Researcher: The target is the UPF0386 protein TM5383_01118 from Rhodobacterales, possibly just one domain of it, and the binder is a nanobody.

Target sequence: MNAHATAERSFPCDLIKSRHPLNISKHEQRVLHELALGGSIHHERGENGKIYAVTCFTRAGHVLADCTLDVFLRLRKRRLIRSQNGQPYRASAKGIKAVRAQLNQR

Starting design: QVKLQESGGGLVQPGESLTLSCAVSVRISSFSFLGWYRQAPGKQREMVASINRGGSTDYLDSVKGRFTVSRDNTKNTVKLQMNSLKPEDTAIYYCNAIRMRRGSTDEYWGQGTQVTVSS

Co-folded model of the target and the binder:
Amino acid sequence: MNAHATAERSFPCDLIKSRHPLNISKHEQRVLHELALGGSIHHERGENGKIYAVTCFTRAGHVLADCTLDVFLRLRKRRLIRSQNGQPYRASAKGIKAVRAQLNQR
Amino acid sequence: QVKLQESGGGLVQPGESLTLSCAVSVRISSFSFLGWYRQAPGKQREMVASINRGGSTDYLDSVKGRFTVSRDNTKNTVKLQMNSLKPEDTAIYYCNAIRMRRGSTDEYWGQGTQVTVSS
Repeated sequence: MNAHATAERSFPCDLIKSRHPLNISKHEQRVLHELALGGSIHHERGENGKIYAVTCFTRAGHVLADCTLDVFLRLRKRRLIRSQNGQPYRASAKGIKAVRAQLNQR
Repeated sequence: QVKLQESGGGLVQPGESLTLSCAVSVRISSFSFLGWYRQAPGKQREMVASINRGGSTDYLDSVKGRFTVSRDNTKNTVKLQMNSLKPEDTAIYYCNAIRMRRGSTDEYWGQGTQVTVSS
């Protein structure tokens, strides 16, 4: 019986992955959650124009240490956060969906 | 050390304006961000306005178009112009300064100034 060949010709569940939660780390999840509650990621640029430091603030203005530069860069690369006109970063619509999907999958 | 002192709070009627001022004991050009937070009774503190080193500003959605943050590097002050005040703007307003470096962030806070908009 060719179960392997038959299964591979249909739309596997993985093909609908745009509706599945993104696999995000615990640190990324905490950052996105705080951004969804009204926090922000502040950034500083060097003379070459590149961001060299970031700090995530909760809505109340407390530092969230989970948001290292590496965490920030991963969130930005995956378009889970966005900024307008040099303003602090906030969660994107995709980022908010990712947080909600993670909470439902727990 | 770095000291921030707010002034300009008070009691006003709806629709009136106030200007908050924050005097900073060091040159404000050394900060990555300067801004204002507020805390109403029984509510969580929230960012109201910020201004970065390059002059770019950010605002809480509910105050956009009514509030303006600015900085004066010569006088070492940060100001918040608040127009068309509403009872919902009643809160203690805190001045805040952020110095960001590679691997560290320093936060500085004022003691707060009360703004009361009569209902």

How does the nanobody sit?

Modeller: Numbering each chain sequentially, CDR1 and CDR3 cover the target's strands around H42, F57 and T55. CDR2 forms salt bridges with target E44 and R90, while the framework rests against the target loop from R59 to G61. All structures and effects here come from computer predictions, and none is confirmed by experiment.

Researcher: One candidate combines S32N and E107H. S32 hydrogen-bonds to target E44, and E107 lies against target F57 and V63. What happens?

Modeller: The pair is predicted to destabilize the complex. N32 keeps the bond, while H107 trades target V63 for G61, bonding to its backbone. The contacts don't show which mutation is responsible.

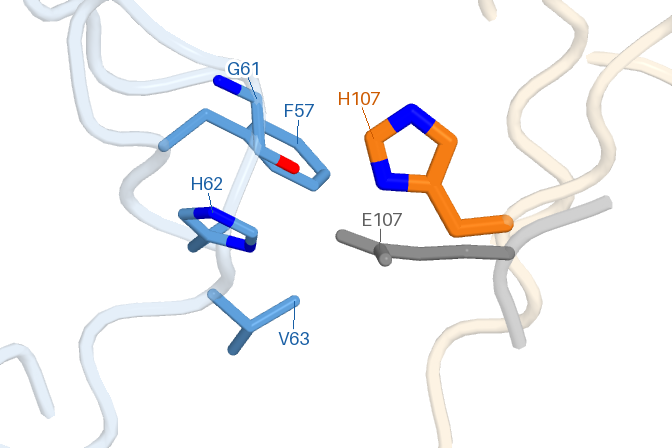
E107H beside target F57, G61 and V63, with the old side chain gray, the new one orange and target residues blue. Each close-up shows one of several predicted models, with close polar atoms joined by dashes; some don't hold up in repeat predictions, and the text doesn't count them.

Researcher: What about D58N? The aspartate touches target Q87 and P88 and pairs with R90.

Modeller: It is predicted to destabilize the complex severely, and no reliable pose emerges. Losing the charge opposite the arginine may be costly in this setting.

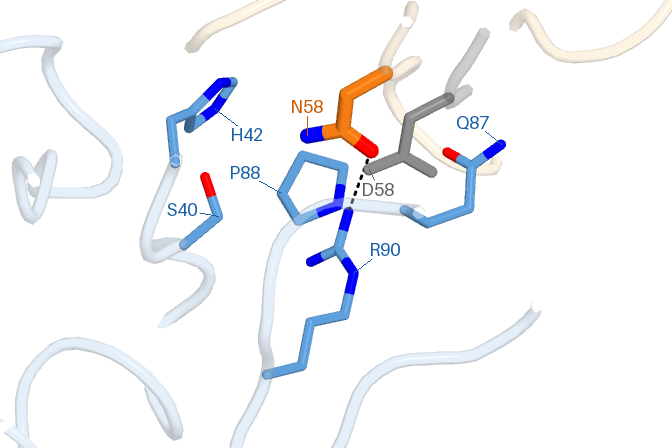
D58N with target Q87, P88 and R90.

Researcher: And M100L with T105N? M100 spans target H42, H43, E44, A53 and V54, and T105 hydrogen-bonds to target T55.

Modeller: Predicted stability hardly changes. The nanobody shifts, leaving L100 on target T55 and N105 grazing V63. New contacts from binder F33 and D58 may offset the losses.

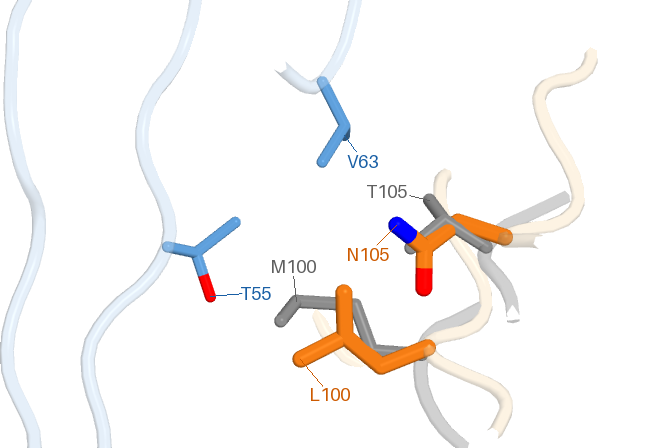
M100L and T105N near target T55 and V63, with the old binder overlaid on the new pose.

Researcher: F33 sits against target H42 and H43. What does F33Y do?

Modeller: It is predicted to stabilize the complex and becomes the working design. The ring stays on target H42, and a hydrogen bond forms to the H43 backbone, so the added hydroxyl probably explains the gain.

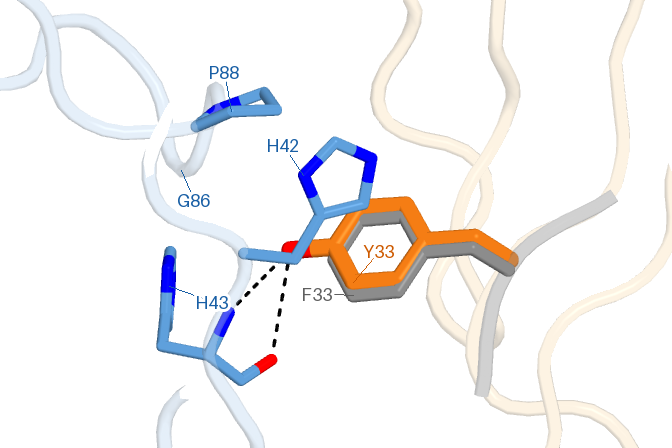
F33Y beside target H42 and H43.

Researcher: Now take D58Y with I98K, replacing the partner of target R90 and an isoleucine resting on target F57.

Modeller: Strong destabilization is predicted. Y58 hydrogen-bonds to target R90 and K98 to the target G61 backbone, but the pose moves, and binder S32 and Y33 lose their hydrogen bonds. That rearrangement may outweigh the new contacts.

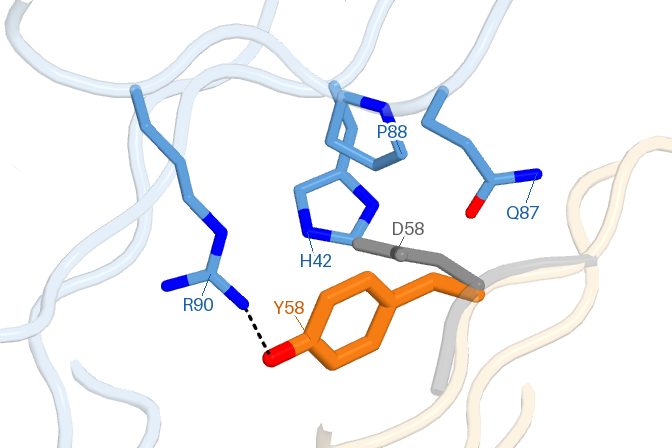
D58Y near target H42, P88 and R90, with the old binder overlaid on the new pose.

Researcher: How about Y33S plus R53L? Y33 holds target H42 and H43, and R53 forms the salt bridge to target E44.

Modeller: Together they are predicted to destabilize the complex greatly, leaving its arrangement uncertain. Leucine cannot pair with glutamate and serine has no ring, though their effects aren't separable here.

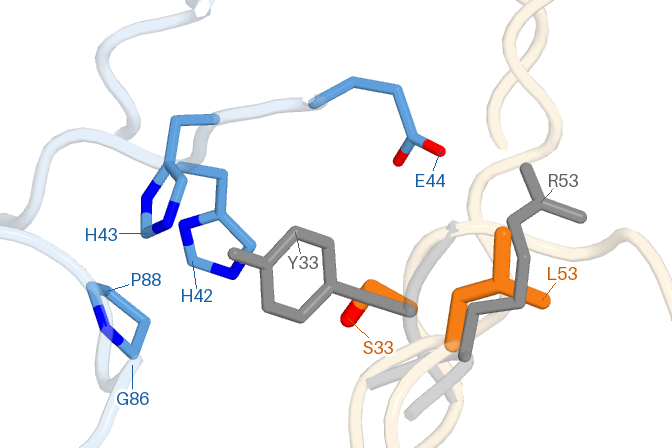
Y33S and R53L near target H42, H43 and E44, with the variant overlaid on the earlier pose.

Researcher: Y33H with D58S alters the ring on target H42 and the charge facing target R90. How does that fare?

Modeller: Computed stability stays about level. In a shifted pose, H33 hydrogen-bonds to target H42 and touches F57, while S58 has no lasting partner. New framework bonds to target G61 and H62 may compensate.

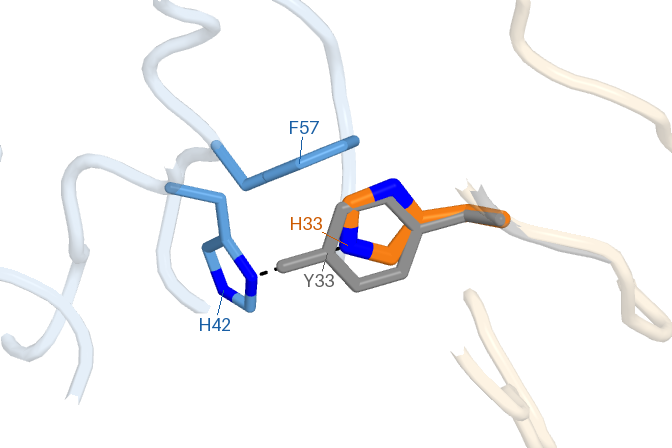
Y33H near target H42 and F57, with the old binder overlaid on the new pose.

Researcher: What of Y33R and T57N? Y33 bonds to the target H43 backbone, and T57 has a backbone hydrogen bond with target Q87.

Modeller: This candidate is predicted to destabilize the complex sharply. R33 still touches target H42, but both bonds disappear, and binder E107 leaves target F57. These losses could add up.

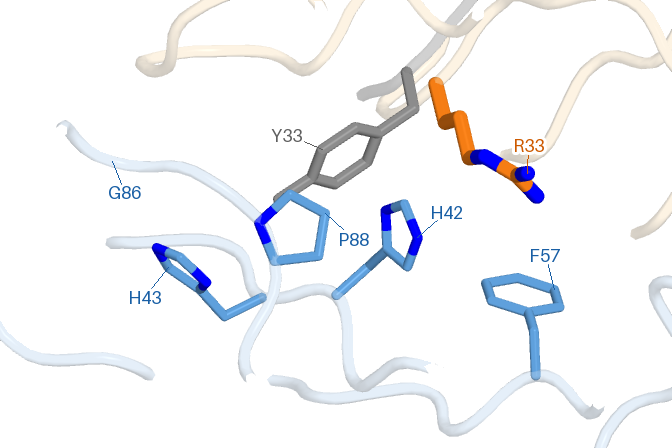
Y33R beside target H42, H43 and F57.

Researcher: And R53G alone, at the salt bridge to target E44?

Modeller: The prediction is a heavily destabilized complex with no dependable pose. As the only mutation, it suggests that this charge pair anchors CDR2, although glycine may also loosen the loop.

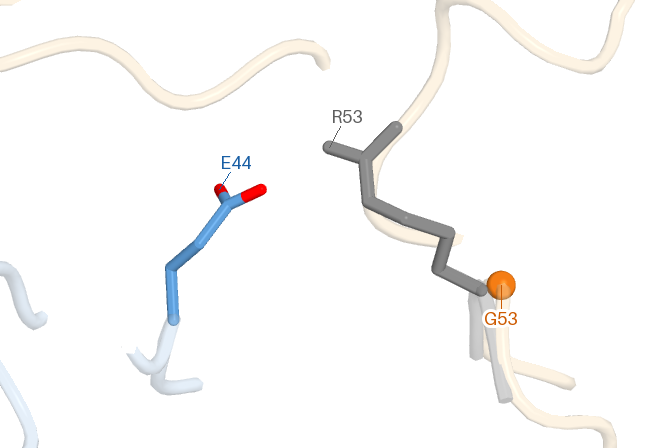
R53G opposite target E44.

Researcher: Suppose Y33G comes with D58N, changing the residues on target H42 and R90.

Modeller: The combination is predicted to stabilize the complex, so both enter the working design. G33 makes no steady contact, and N58 touches target P88 and hydrogen-bonds to R90. Binder M47 gains a backbone bond with target R59, and binder N52 bonds to the target G86 backbone. Since D58N fares badly alongside F33, removing the ring may let the nanobody settle differently.

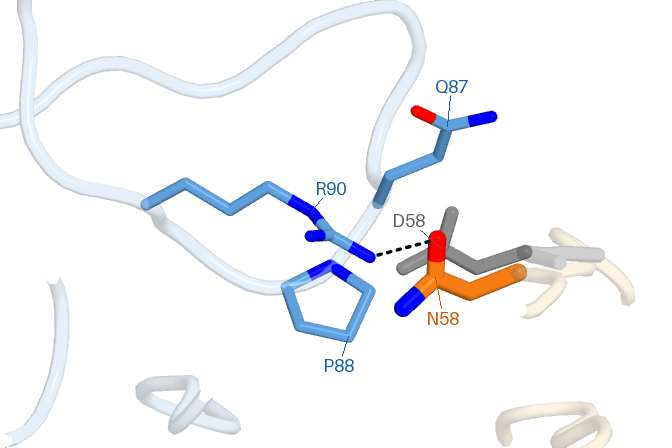
D58N beside target Q87, P88 and R90.

Researcher: From there, what about N58Y and I98F? N58 meets target P88 and R90, and I98 now touches target H42 and F57.

Modeller: Further stabilization is predicted, and both are carried forward. Y58 keeps the hydrogen bond and also lies along target R90, while F98 keeps the isoleucine's partners. Aromatic rings plausibly suit these flat neighbours, though neither mutation is isolated. Y58 also occurs in the strongly destabilized candidate with Y33 and K98, so context seems to matter.

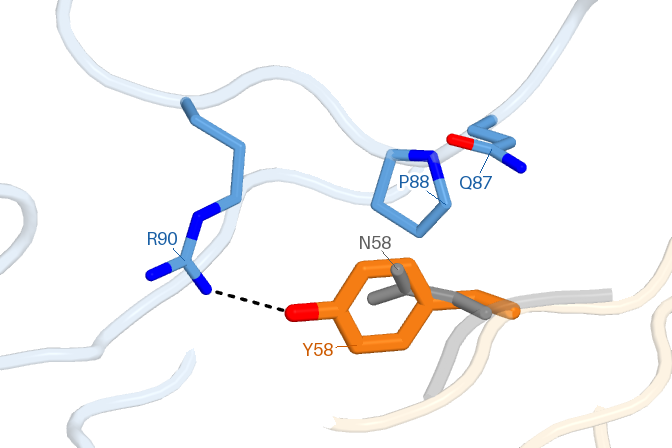
N58Y beside target Q87, P88 and R90.

Researcher: M100 now covers target H42, H43, A53, V54 and T55. What comes of M100T?

Modeller: It is predicted to destabilize the complex. Threonine hydrogen-bonds to target T55 and touches E44 but loses both histidines, probably because it is too short to span the patch.

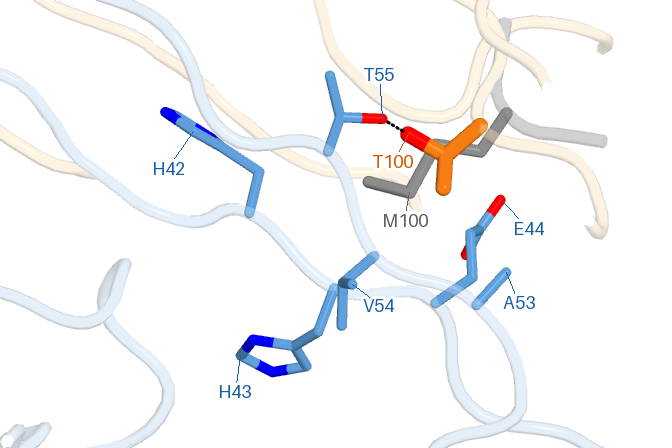
M100T among target H42, H43, A53, V54 and T55.

Researcher: How does R53G behave with R101A? R53 still pairs with target E44, while R101 only brushes target A53.

Modeller: The complex is predicted to be destabilized. Neither replacement holds a contact, and binder M100 slips off target T55. Given the earlier R53G result, the missing salt bridge is the likelier cause.

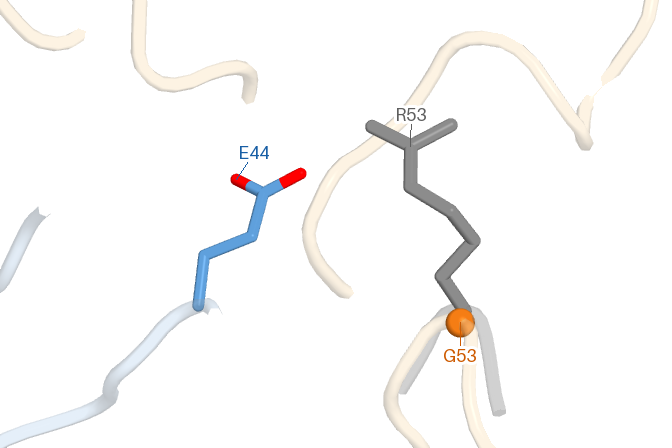
R53G facing target E44.

Researcher: And Y58I, where the tyrosine rests on target P88 and hydrogen-bonds to R90?

Modeller: There is essentially no predicted change, so Y58 stays. Isoleucine touches both residues without the bond, suggesting that nonpolar contact does much of the work here.

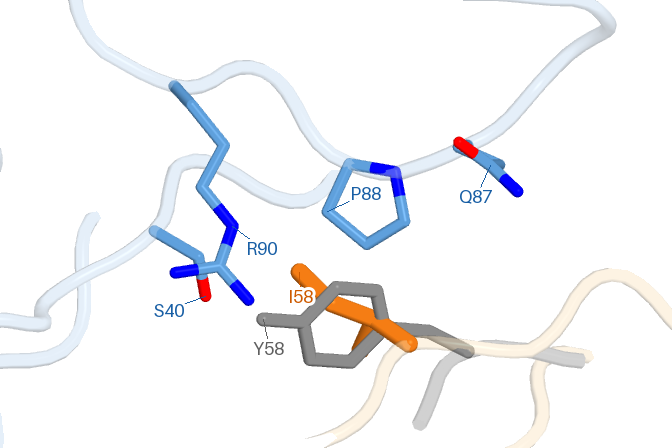
Y58I beside target P88 and R90.

Researcher: T105 hydrogen-bonds to target T55 and touches V63. What about T105S?

Modeller: That mutation is predicted to destabilize the complex. Serine stays against target T55 but loses the bond and the V63 contact. Threonine's methyl group may both supply packing and orient the hydroxyl.

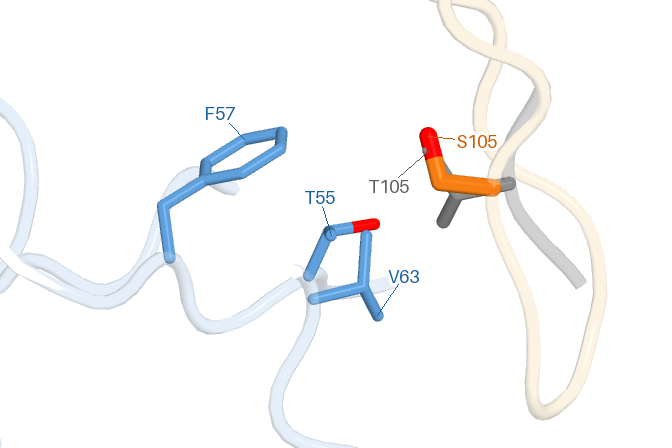
T105S near target T55 and V63.

Researcher: Consider S56D with T57V. S56 skims target N85 and G86, and T57 now only skims target Q87.

Modeller: Predicted stability is much the same, and neither is kept. D56 settles against target G86, V57 remains marginal, and binder M47 loses its backbone bond. Gain and loss may cancel.

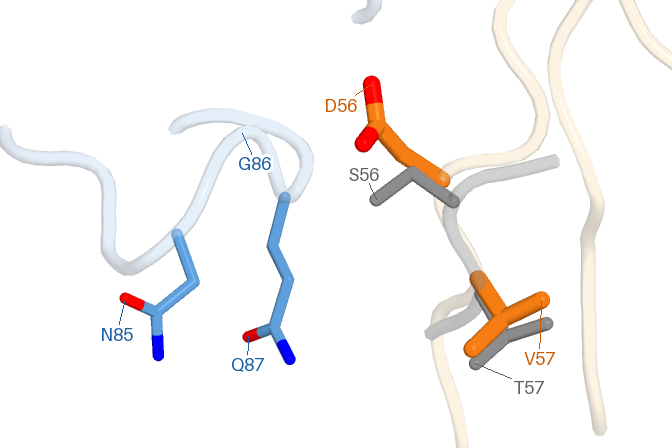
S56D and T57V near target N85, G86 and Q87.

Researcher: What about S56T with R101L? The old residues lightly touch target N85 and G86, and target A53, respectively.

Modeller: These are predicted to stabilize the complex and join the working design. T56 sits against target Q87, while L101 has no consistent contact. The added packing is a plausible reason, but an indirect contribution from L101 remains possible.

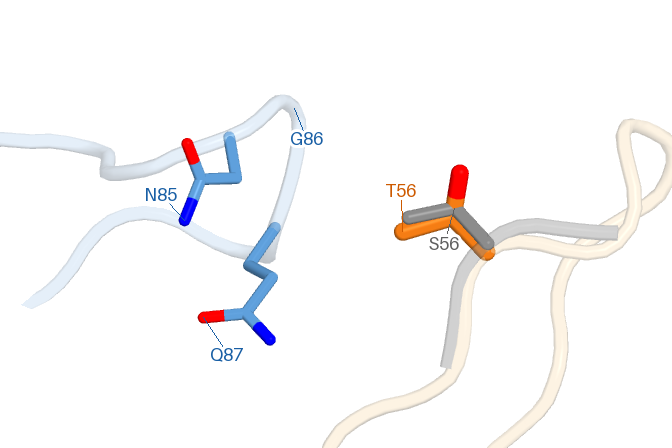
S56T beside target N85, G86 and Q87.

Researcher: And M100F, where methionine spans target H42, H43 and A53 through T55?

Modeller: The complex is predicted to be about as stable, so methionine stays. Phenylalanine exchanges target H42 for E44 and covers the rest, suggesting that another large nonpolar side chain can serve.

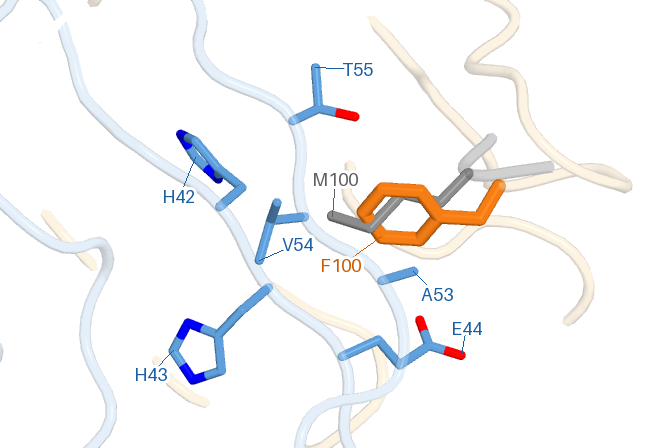
M100F among target H42, H43, E44, A53, V54 and T55.

Researcher: How about T56S with T105S? T56 touches target Q87, and T105 meets target T55 and V63.

Modeller: They are predicted to destabilize the complex substantially. S56 hydrogen-bonds to the target N85 backbone and S105 to target T55, yet their contacts with Q87 and V63 vanish, and binder Y58 also leaves Q87. Hydrogen bonds apparently don't replace the lost packing.

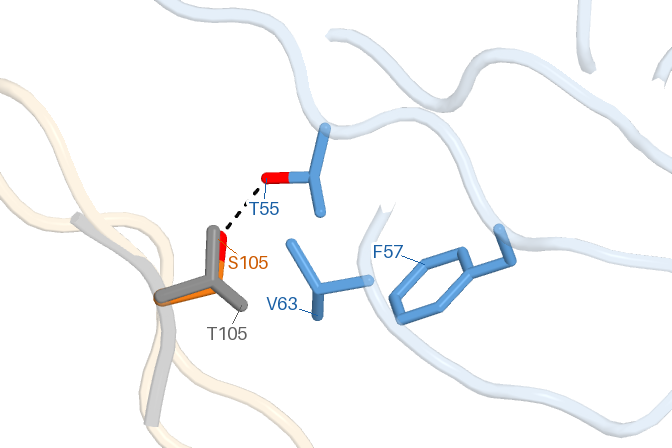
T105S beside target T55, F57 and V63.

Researcher: Which design comes out best overall?

Modeller: The one carrying F33G, S56T, D58Y, I98F and R101L. It is predicted to form a far more stable complex than the starting design, with a confidently modelled interface.

Final design: QVKLQESGGGLVQPGESLTLSCAVSVRISSFSGLGWYRQAPGKQREMVASINRGGTTYYLDSVKGRFTVSRDNTKNTVKLQMNSLKPEDTAIYYCNAFRMLRGSTDEYWGQGTQVTVSS

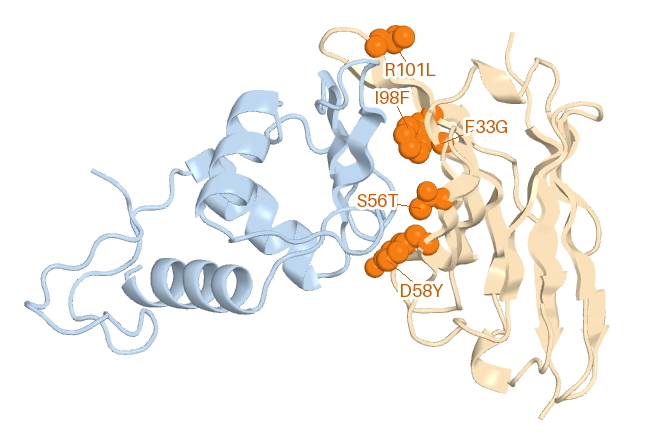
The whole final complex, with the target pale blue, the binder pale orange and side chains that differ from the start as orange spheres.

Researcher: So what does this target want from a binder?

Modeller: The predictions favor arginine at binder position 53 opposite target E44, a large nonpolar side chain at 100 across the strands, and threonine at 105 against target T55 and V63. Alongside G33, they favor tyrosine or isoleucine at 58 on target P88 and R90. F98 on target H42 and F57, and T56 on target Q87, also belong to the best design, although each arrives with another mutation. The framework contacts with target R59 through G61 persist from the start.

The predictions argue against removing R53, shortening 100 to threonine, or trimming 105 to serine. Binder positions 33 and 58 are best judged together, since the same residue at 58 appears in both stabilized and destabilized complexes, depending on what accompanies it.